# Nanobody substitutions against a PAS domain-containing protein from Dongia

Target, the Dongia PAS domain-containing protein: MTAWADLSRSRSARVKALDAWWQSCAGDSLPDRADFDPSTFTPLLPFLLLSEVEQPFRLRYRLIGTAVRDVAGSNFAGRYLDEILPNSAEEEPWLDHYHTAYETARPLYGSCRIRTLSGGHTEYEFGIWPLGHRQGAHQDVAPIGAEAVRQFIGLEDYGDWRGRVRPLRDELADWQYALQAGAGATAPRLPR

Starting nanobody, numbered sequentially along the chain: QVQLQESGGGLVQPGGSLRLSCAASGSILSRSIQGWYRQVPGKERELVATISSSGFTIFADSARGRFTISRGNAKNTVYLQMNNLKPEDTAVYYCWSSKYKRRIEKTWGQGTQVTVSS

A model of the two together, with the target as the first chain:
């Protein structure tokens, strides 16, 4: 898994489209989830993840798109990120990426390898975008750093995933965090 | 608990360079996000650069292309190399660390002054 802060390295049209939305809404404060119109972005919906930050920092998934669910081999909506990762969750790249995006209040992009049904590998691109919460004029001021981040919208561009990509739970030997999270039988959603 | 100490600040002419260092006491900078913030009097602290536990770096727009961030071999020291400095880079620069275990633990240094003036 490789991450970067500069969109110019990204090739995914889906990642670029969601980033354009995020950049158009960003200003003195973070975009709010309410600024996102799903009807405008219908082709992205299968690849989306929505999560909430519980203070001081714990990330809980609320919605996952059908492509994400299918590739993961389970619907992990309602579960915490630290519950769906291996027992060494503190060393997991996804924890580092969400932690970094939380602390910096900036988007993060990257790519990851995932095993195909043909036995080879392909890459998918991803993005993680921090979201704030607008409740009034005094809460429109976005402080630098973590306190402004209330949610994340994520995108994992699996391309034409149906029948081509193995579920993540079937790739346990290749993933450093493919071990069961302590609270559940949910398959890991992270590739490798 | 981590303690952070900045060094390398000072007065420099426009177009000059400075290298800031942040030394950590203890063996705990592994698995931490580390970085630099700066503050102009009367303004909020702003991000300059971060380096994640996996070595991934993020820069503020004002710093991109002019600044680099790195760790020492033993991961006890973080460096901010600042090139082509401008008067608007004048600020107090704070070293910063955030570690995630089951909760986030943050540590700040005491700051070092950088002044860019002709």
């Amino acid at each position: 898994m490789t991450a970067w802060a500069d969109l110019s390295r990204s090739r995914s049209a889906r990642v670029k489209a969601l980033d354009a939305w995020w950049q158009s809404c960003a200003g003195d404060s973070l975009p709010d989830r309410a600024d996102f119109d799903p009807s405008t972005f219908t082709p992205l919906l299968p690849f989306l993840l929505l999560s909430e930050v519980e203070q001081p920092f714990r990330l809980r998934y609320r919605l996952i798109g059908t492509a994400v669910r299918d590739v993961a081999g389970s619907n992990f909506a309602g579960r915490y990120l630290d519950e769906i990762l291996p027992n060494s969750a503190e060393e997991e790249p996804w924890l580092d990426h969400y932690h970094t995006a939380y602390e910096t209040a900036r988007p993060l992009y990257g790519s990851c390898r995932i095993r195909t049904l043909s036995g080879g590998h392909t890459e998918y691109e991803f993005g993680i975008w921090p979201l704030g919460h607008r409740q009034g004029a005094h809460q429109d001021v976005a402080p630098i750093g973590a306190e402004a981040v209330r949610q994340f919208i994520g995108l994992e561009d699996y391309g034409d995933w149906r029948g081509r990509v193995r579920p993540l739970r079937d790739e346990l030997a290749d993933w450093q965090y493919a071990l069961q999270a302590g609270a559940g039988a949910t398959a890991p959603r992270l590739p490798r | 608990q981590v303690q952070l100490q900045e060094s390398g600040g000072g007065l420099v002419q426009p177009g000059g360079s400075l290298r800031l260092s942040c030394a950590a006491s203890g063996s705990i900078l592994s698995r931490s996000i580390q970085g630099w913030y700066r503050q102009v009097p009367g303004k909020e602290r702003e991000l300059v650069a971060t380096i994640s536990s996996s070595g991934f770096t993020i820069f503020a727009d004002s710093a991109r292309g002019r600044f680099t961030i790195s760790r020492g071999n033993a991961k006890n020291t973080v460096y901010l190399q600042m090139n082509n400095l401008k008067p608007e880079d004048t600020a107090v620069y704070y070293c910063w660390s955030s570690k995630y275990k089951r909760r986030i633990e943050k540590t700040w240094g005491q700051g070092t002054q950088v002044t860019v003036s002709s």

All structures and binding effects described here are computed predictions, not experimental measurements.

## Arg31Lys

The nanobody's Arg31, in CDR1, rests against target Glu91. Replacing it with lysine is computed to be neutral, so the starting sequence remains the working design. Lys31 lies against the neighboring target Glu90 instead. Both side chains are long and positive, and either probably suits this acidic patch.

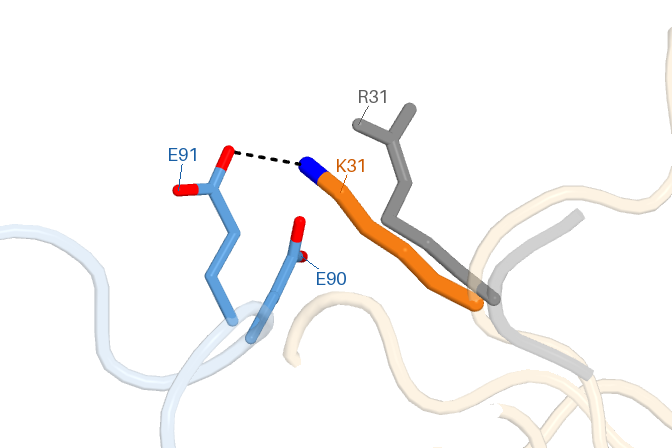
Arg31Lys beside target Glu90 and Glu91, with the old side chain gray, the new one orange and target residues blue. In every panel, a dashed line is a polar contact in that particular model; the text follows the consensus of the predictions, so the two can differ.

## Ser53Ile

In CDR2, Ser53 hydrogen-bonds to Asp96 on a target helix through both its backbone and its side chain. Isoleucine here is computed to be favorable and enters the working design.

Ile53 keeps the backbone bond and packs against Asp96. Elsewhere in the nanobody, Ser54 adds a backbone bond to that aspartate, Ser52 meets target Thr100 and Arg31 forms a salt bridge with target Glu90, although Ile33 loses target Glu103. The hydroxyl seems dispensable, and the branched side chain may help seat the loop.

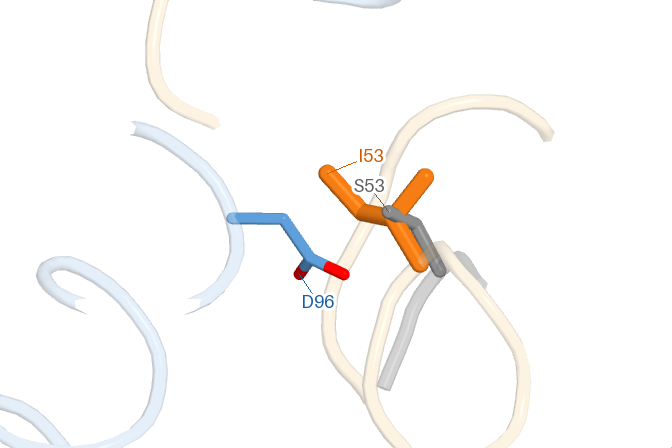
Ser53Ile next to target Asp96.

## Ile33Phe and Phe59Tyr

Ile33 in CDR1 packs against the target's helical His99 and Thr100, while Phe59 in CDR2 only grazes target Arg106. Substituting both is computed to be unfavorable, and the pair is dropped.

Phe33 keeps the old contacts and reaches target Glu103, and Tyr59 stays marginal. The nanobody's Arg103 gains a salt bridge to target Glu54, but Thr50, Ser52 and Ile53 all lose packing against the helix. The bulkier ring at 33 may displace CDR2, though neither substitution is tested alone.

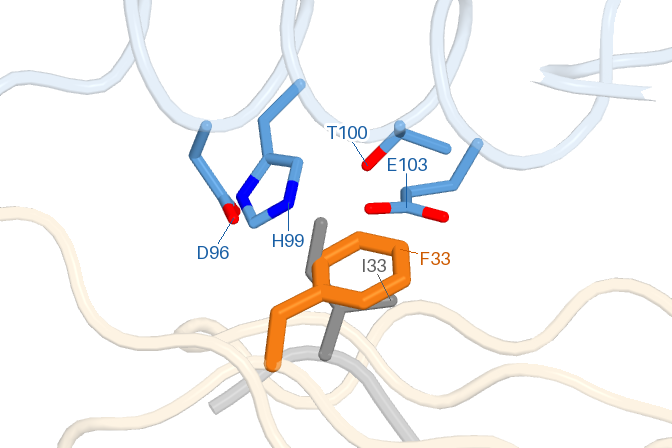
Ile33Phe among target Asp96, His99, Thr100 and Glu103.

## Ser52Leu

Ser52 in CDR2 hydrogen-bonds to target Asp96 and sits against target Thr100. The change to leucine is computed to be strongly unfavorable and is not kept. The model finds no reliable way to place this variant on the target. Leucine cannot make serine's hydrogen bond, and it probably needs more room than the helix leaves.

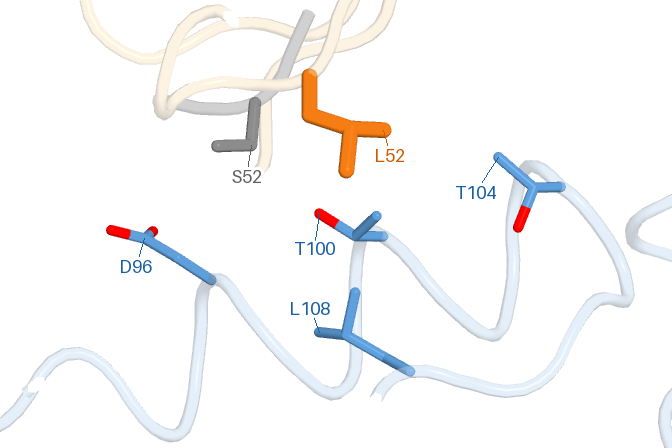
Ser52Leu with target Asp96, Thr100, Thr104 and Leu108.

## Ser52Arg

This variant replaces the same serine, the partner of target Asp96 and Thr100, with arginine. It too is computed to be strongly unfavorable, so Ser52 stays. Again no dependable complex emerges. Arginine could in principle pair with the aspartate, so its failure alongside leucine suggests that size limits this position.

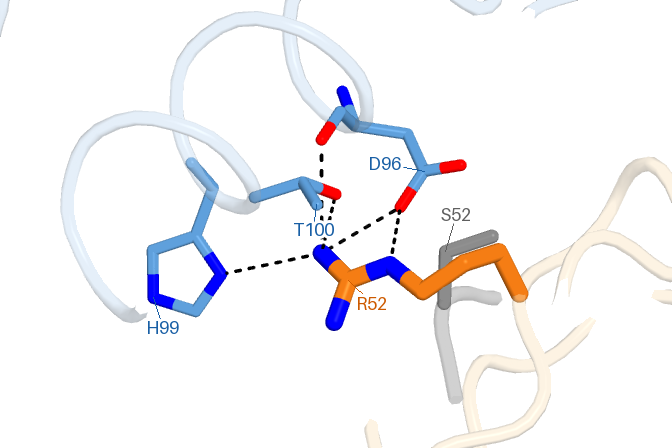
Ser52Arg near target Asp96, His99 and Thr100.

## Ser98Thr

Ser98 in CDR3 hydrogen-bonds to target His99 and Glu103, one helical turn apart, and also packs on the glutamate. Threonine adds just a methyl group, yet is computed to be highly unfavorable and is discarded.

Thr98 touches both residues but keeps only the bond to His99, and the nanobody's Tyr100 shifts off that histidine. The methyl probably keeps the hydroxyl from serving both partners. A new salt bridge from framework Arg45 to target Glu147 does not make up the difference.

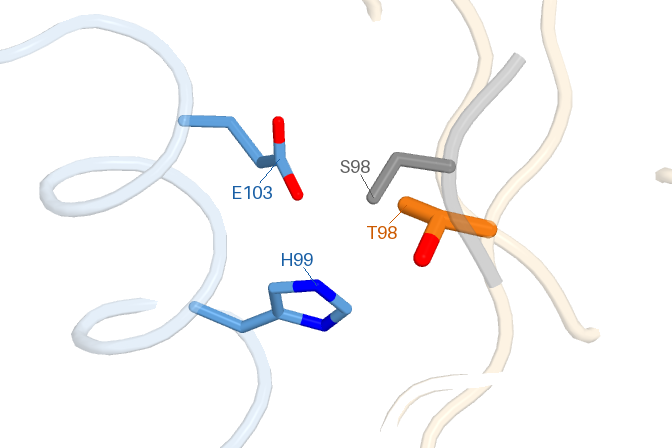
Ser98Thr beside target His99 and Glu103.

## Ser98Asn

Asparagine offers an amide in place of the hydroxyl that links nanobody position 98 to target His99 and Glu103. The effect is computed to be strongly unfavorable, and serine is retained. The variant's placement is too uncertain for its contacts to be read. As with threonine, polarity seems insufficient when the side chain is larger.

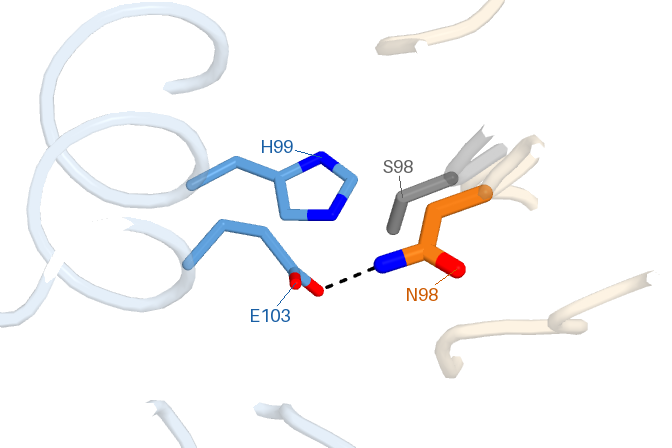
Ser98Asn with target His99 and Glu103.

## Ile33Arg and Ser54Lys

Two positive residues come in together, replacing Ile33, which lies on target His99 and Thr100, and Ser54, whose backbone and side chain both bond to target Asp96. The combination is computed to be severely unfavorable and is set aside.

No trustworthy binding arrangement is predicted, despite the acidic target residues nearby. Long charged side chains may fit poorly where compact ones lay against the helix, but the blame cannot be divided between them.

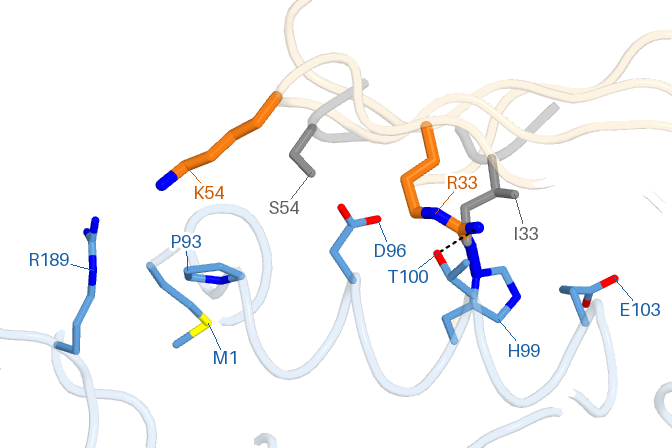
Ile33Arg and Ser54Lys, with target residues including Asp96, His99, Thr100 and Glu103.

## Ile53Gln and Tyr100Phe

The nanobody's Ile53 packs on target Asp96 and bonds to it through the backbone. Its Tyr100, in CDR3, lies against target Phe57, Leu95 and His99 and hydrogen-bonds to target Asp82. Together, glutamine and phenylalanine are computed to be unfavorable, and the working design is unchanged.

Gln53 reproduces the isoleucine's contacts, but neighboring Ser52 loses its bond to Asp96. Phe100 keeps the ring packing and, lacking a hydroxyl, gives up Asp82. Either lost bond could matter.

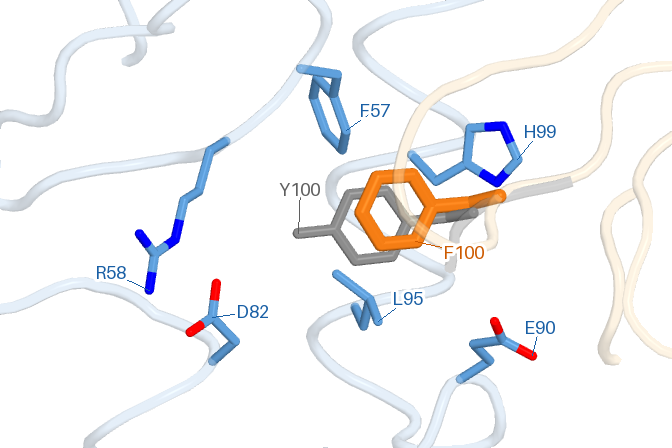
Tyr100Phe among target Phe57, Asp82, Leu95 and His99.

## Trp96Asn and Ser98His

Both of these CDR3 positions meet target Glu103: Trp96 packs against it, and Ser98 bonds to it and to target His99. The double substitution is computed to be strongly unfavorable and goes no further.

The model cannot settle on a convincing complex. Histidine fits the pattern of larger residues faring badly at 98, so this variant says little about the tryptophan's own importance.

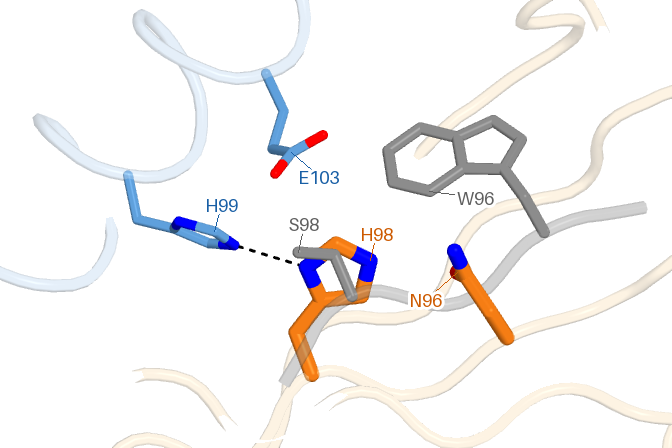
Trp96Asn and Ser98His near target His99 and Glu103.

## Arg102Gly and Lys106Tyr

In CDR3, Arg102 sits close to the like-charged target Arg58, and Lys106 forms a salt bridge with target Glu103. Changing both is computed to be favorable, and the pair joins the working design.

Gly102 makes no lasting target contact. Tyr106 hydrogen-bonds to Glu103 and packs against it, while the nanobody's Tyr100 loses contact with target His99. Relief of charge repulsion and the added ring packing are both plausible causes, and this variant cannot separate them.

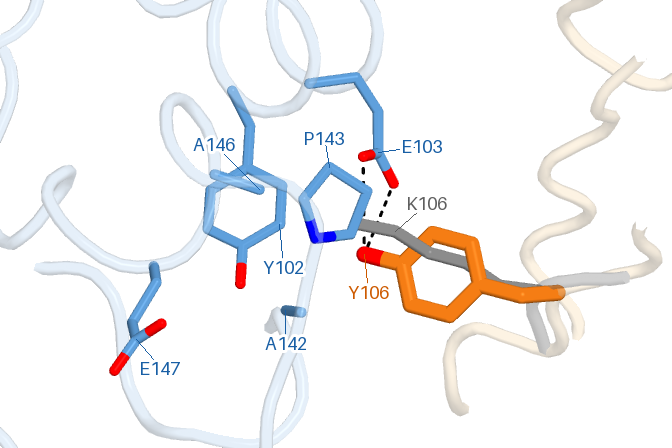
Lys106Tyr with target residues including Tyr102, Glu103, Pro143 and Glu147.

## Ile33Asn

Here the nanobody's Ile33, still resting on target His99 and Thr100, becomes a polar residue of similar size. Asparagine is computed to be highly unfavorable, so isoleucine remains.

Asn33 forms hydrogen bonds to target Thr100 and Glu103, and Arg31 gains a salt bridge to target Asp96. However, the nanobody's Ile53 and Ser54 lose their backbone bonds to that aspartate. New polar contacts apparently cannot replace a compact nonpolar fit that leaves CDR2 well seated.

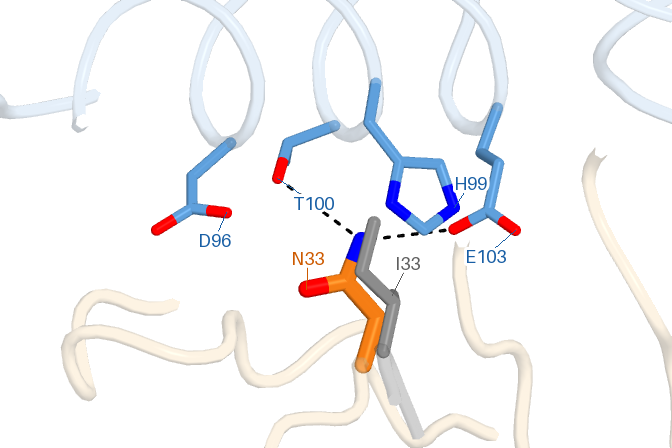
Ile33Asn among target Asp96, His99, Thr100 and Glu103.

## Ile104Leu

Ile104 in CDR3 packs against the target's Phe57, in a loop, and its helical Tyr102. Swapping it for leucine is computed to be essentially neutral, and the swap is not adopted. Leu104 keeps both contacts and also touches target His99. This aromatic patch seems to accept either branching pattern.

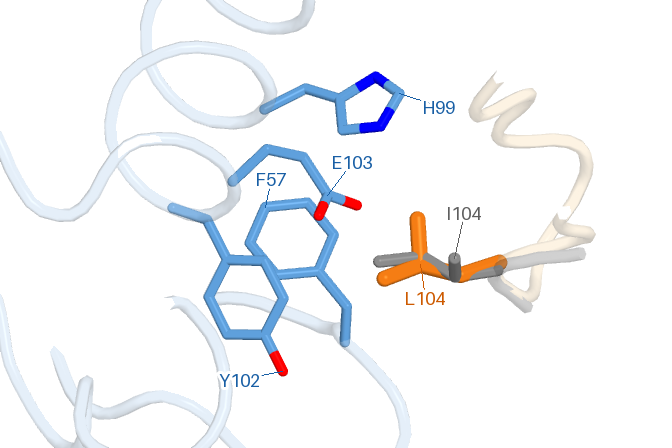
Ile104Leu against target Phe57, His99, Tyr102 and Glu103.

## Arg103Tyr

The nanobody's Arg103, also in CDR3, leans on Pro56 in a target loop. With tyrosine there, binding is computed to be about unchanged, so arginine stays. Tyr103 covers the same proline, suggesting that the position supplies surface for packing and that its charge matters little.

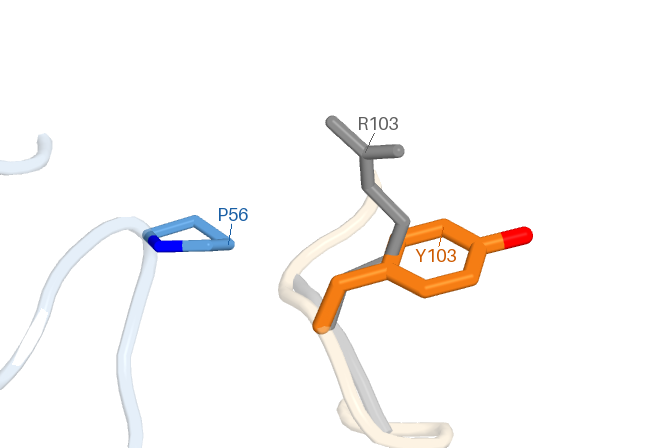
Arg103Tyr beside target Pro56.

## Phe56Ile

Phe56 in CDR2 spans target Ala3, Trp4, Ala5, Thr100 and Leu108, where strand residues meet the helix. The smaller isoleucine is computed to be favorable and is carried into the working design.

Ile56 retains Ala3, Trp4 and Leu108 but no longer reaches Ala5 or Thr100. The contacts alone do not explain the gain. An aliphatic side chain may simply fit this nonpolar patch with less strain than a rigid ring.

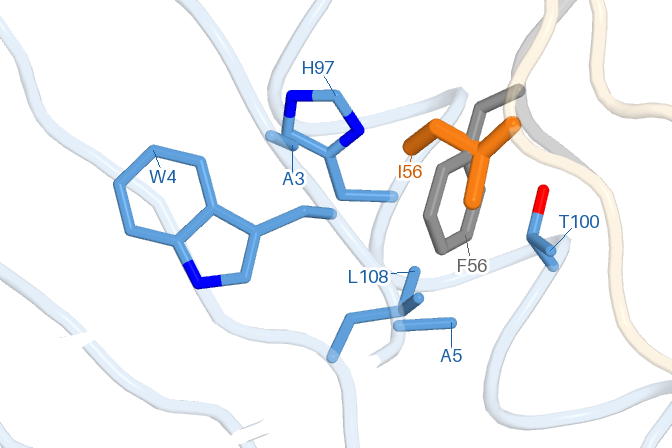
Phe56Ile among target Ala3, Trp4, Ala5, His97, Thr100 and Leu108.

## Ile56Leu

The new Ile56, packed on target Ala3, Trp4 and Leu108, is next exchanged for its isomer. The result is computed to be neutral, and the working design keeps isoleucine. Leu56 touches the same residues, while the nanobody's Ile58 loses target Ala5 and Arg106 and its Glu44 meets target Pro143. Moderate size and nonpolar character appear to matter more than exact shape.

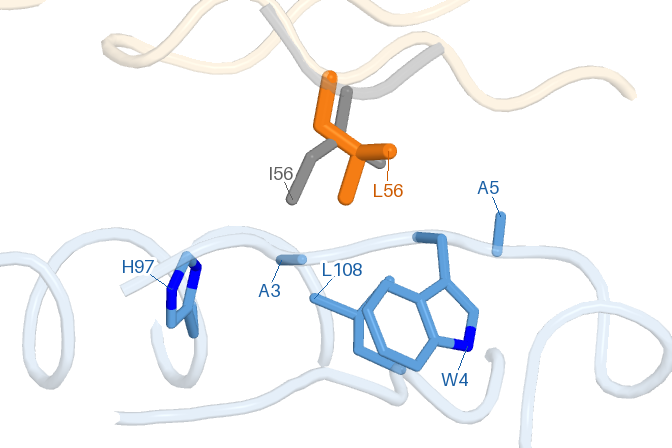
Ile56Leu with target Ala3, Trp4, Ala5, His97 and Leu108.

## Ser98Asn in the updated design

Ser98 still bonds to target His99 and Glu103, and asparagine now replaces it in a nanobody carrying Ile56, Gly102 and Tyr106. Once more the substitution is computed to be strongly unfavorable and is rejected.

This time a complex is predicted, with Asn98 bonding to both partners. Its packing moves from Glu103 to His99, however, and the nanobody's Ile56 loses target Trp4. Making the same bonds with a larger group probably shifts the rest of the interface.

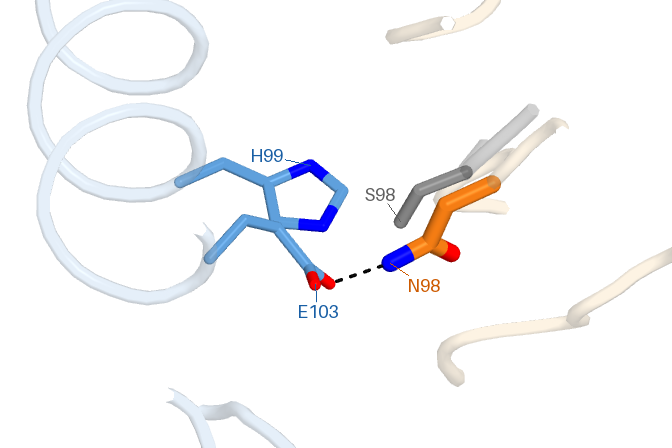
Ser98Asn in the updated design, beside target His99 and Glu103.

## The resulting design

The best design overall carries Ser53Ile, Phe56Ile, Arg102Gly and Lys106Tyr. It is predicted to bind far better than the starting nanobody, and its interface is modelled with confidence.

Final sequence: QVQLQESGGGLVQPGGSLRLSCAASGSILSRSIQGWYRQVPGKERELVATISISGITIFADSARGRFTISRGNAKNTVYLQMNNLKPEDTAVYYCWSSKYKGRIEYTWGQGTQVTVSS

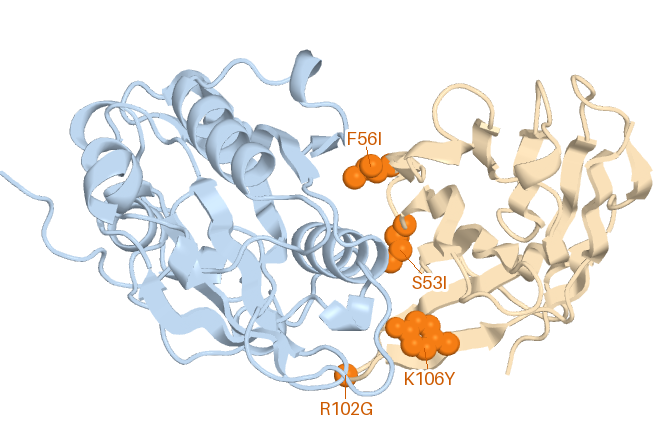
The whole final complex, with the target pale blue, the nanobody pale orange and side chains that differ from the start as orange spheres.

## What this target wants from a binder

The predictions favor a close fit along the target helix bearing Asp96, His99, Thr100, Glu103 and Thr104. Two small polar nanobody residues appear central: Ser52, bonding to target Asp96, and Ser98, bridging target His99 and Glu103. Ser54 and the backbone of Ile53 add to the hold on Asp96, while Trp96 and Tyr106 pack around Glu103.

Around these polar contacts, the predictions favor medium-sized nonpolar side chains in the nanobody. Isoleucine suits positions 33 and 53. Isoleucine or leucine suits 56, facing target Ala3, Trp4 and Leu108, and also 104, facing target Phe57 and Tyr102. The nanobody's Tyr100 combines ring packing with a bond to target Asp82, though its hydroxyl is never tested alone. Positions 31 and 103 tolerate the alternatives tried.

The clearest things to avoid, by these predictions, are larger residues at nanobody positions 52 and 98 and a polar residue at 33. With less certainty, since the substitutions come in pairs, they also argue against a bulky ring at 33 and a positive charge near target Arg58. Extra hydrogen bonds or salt bridges bring no predicted benefit when the fit against the helix is disturbed.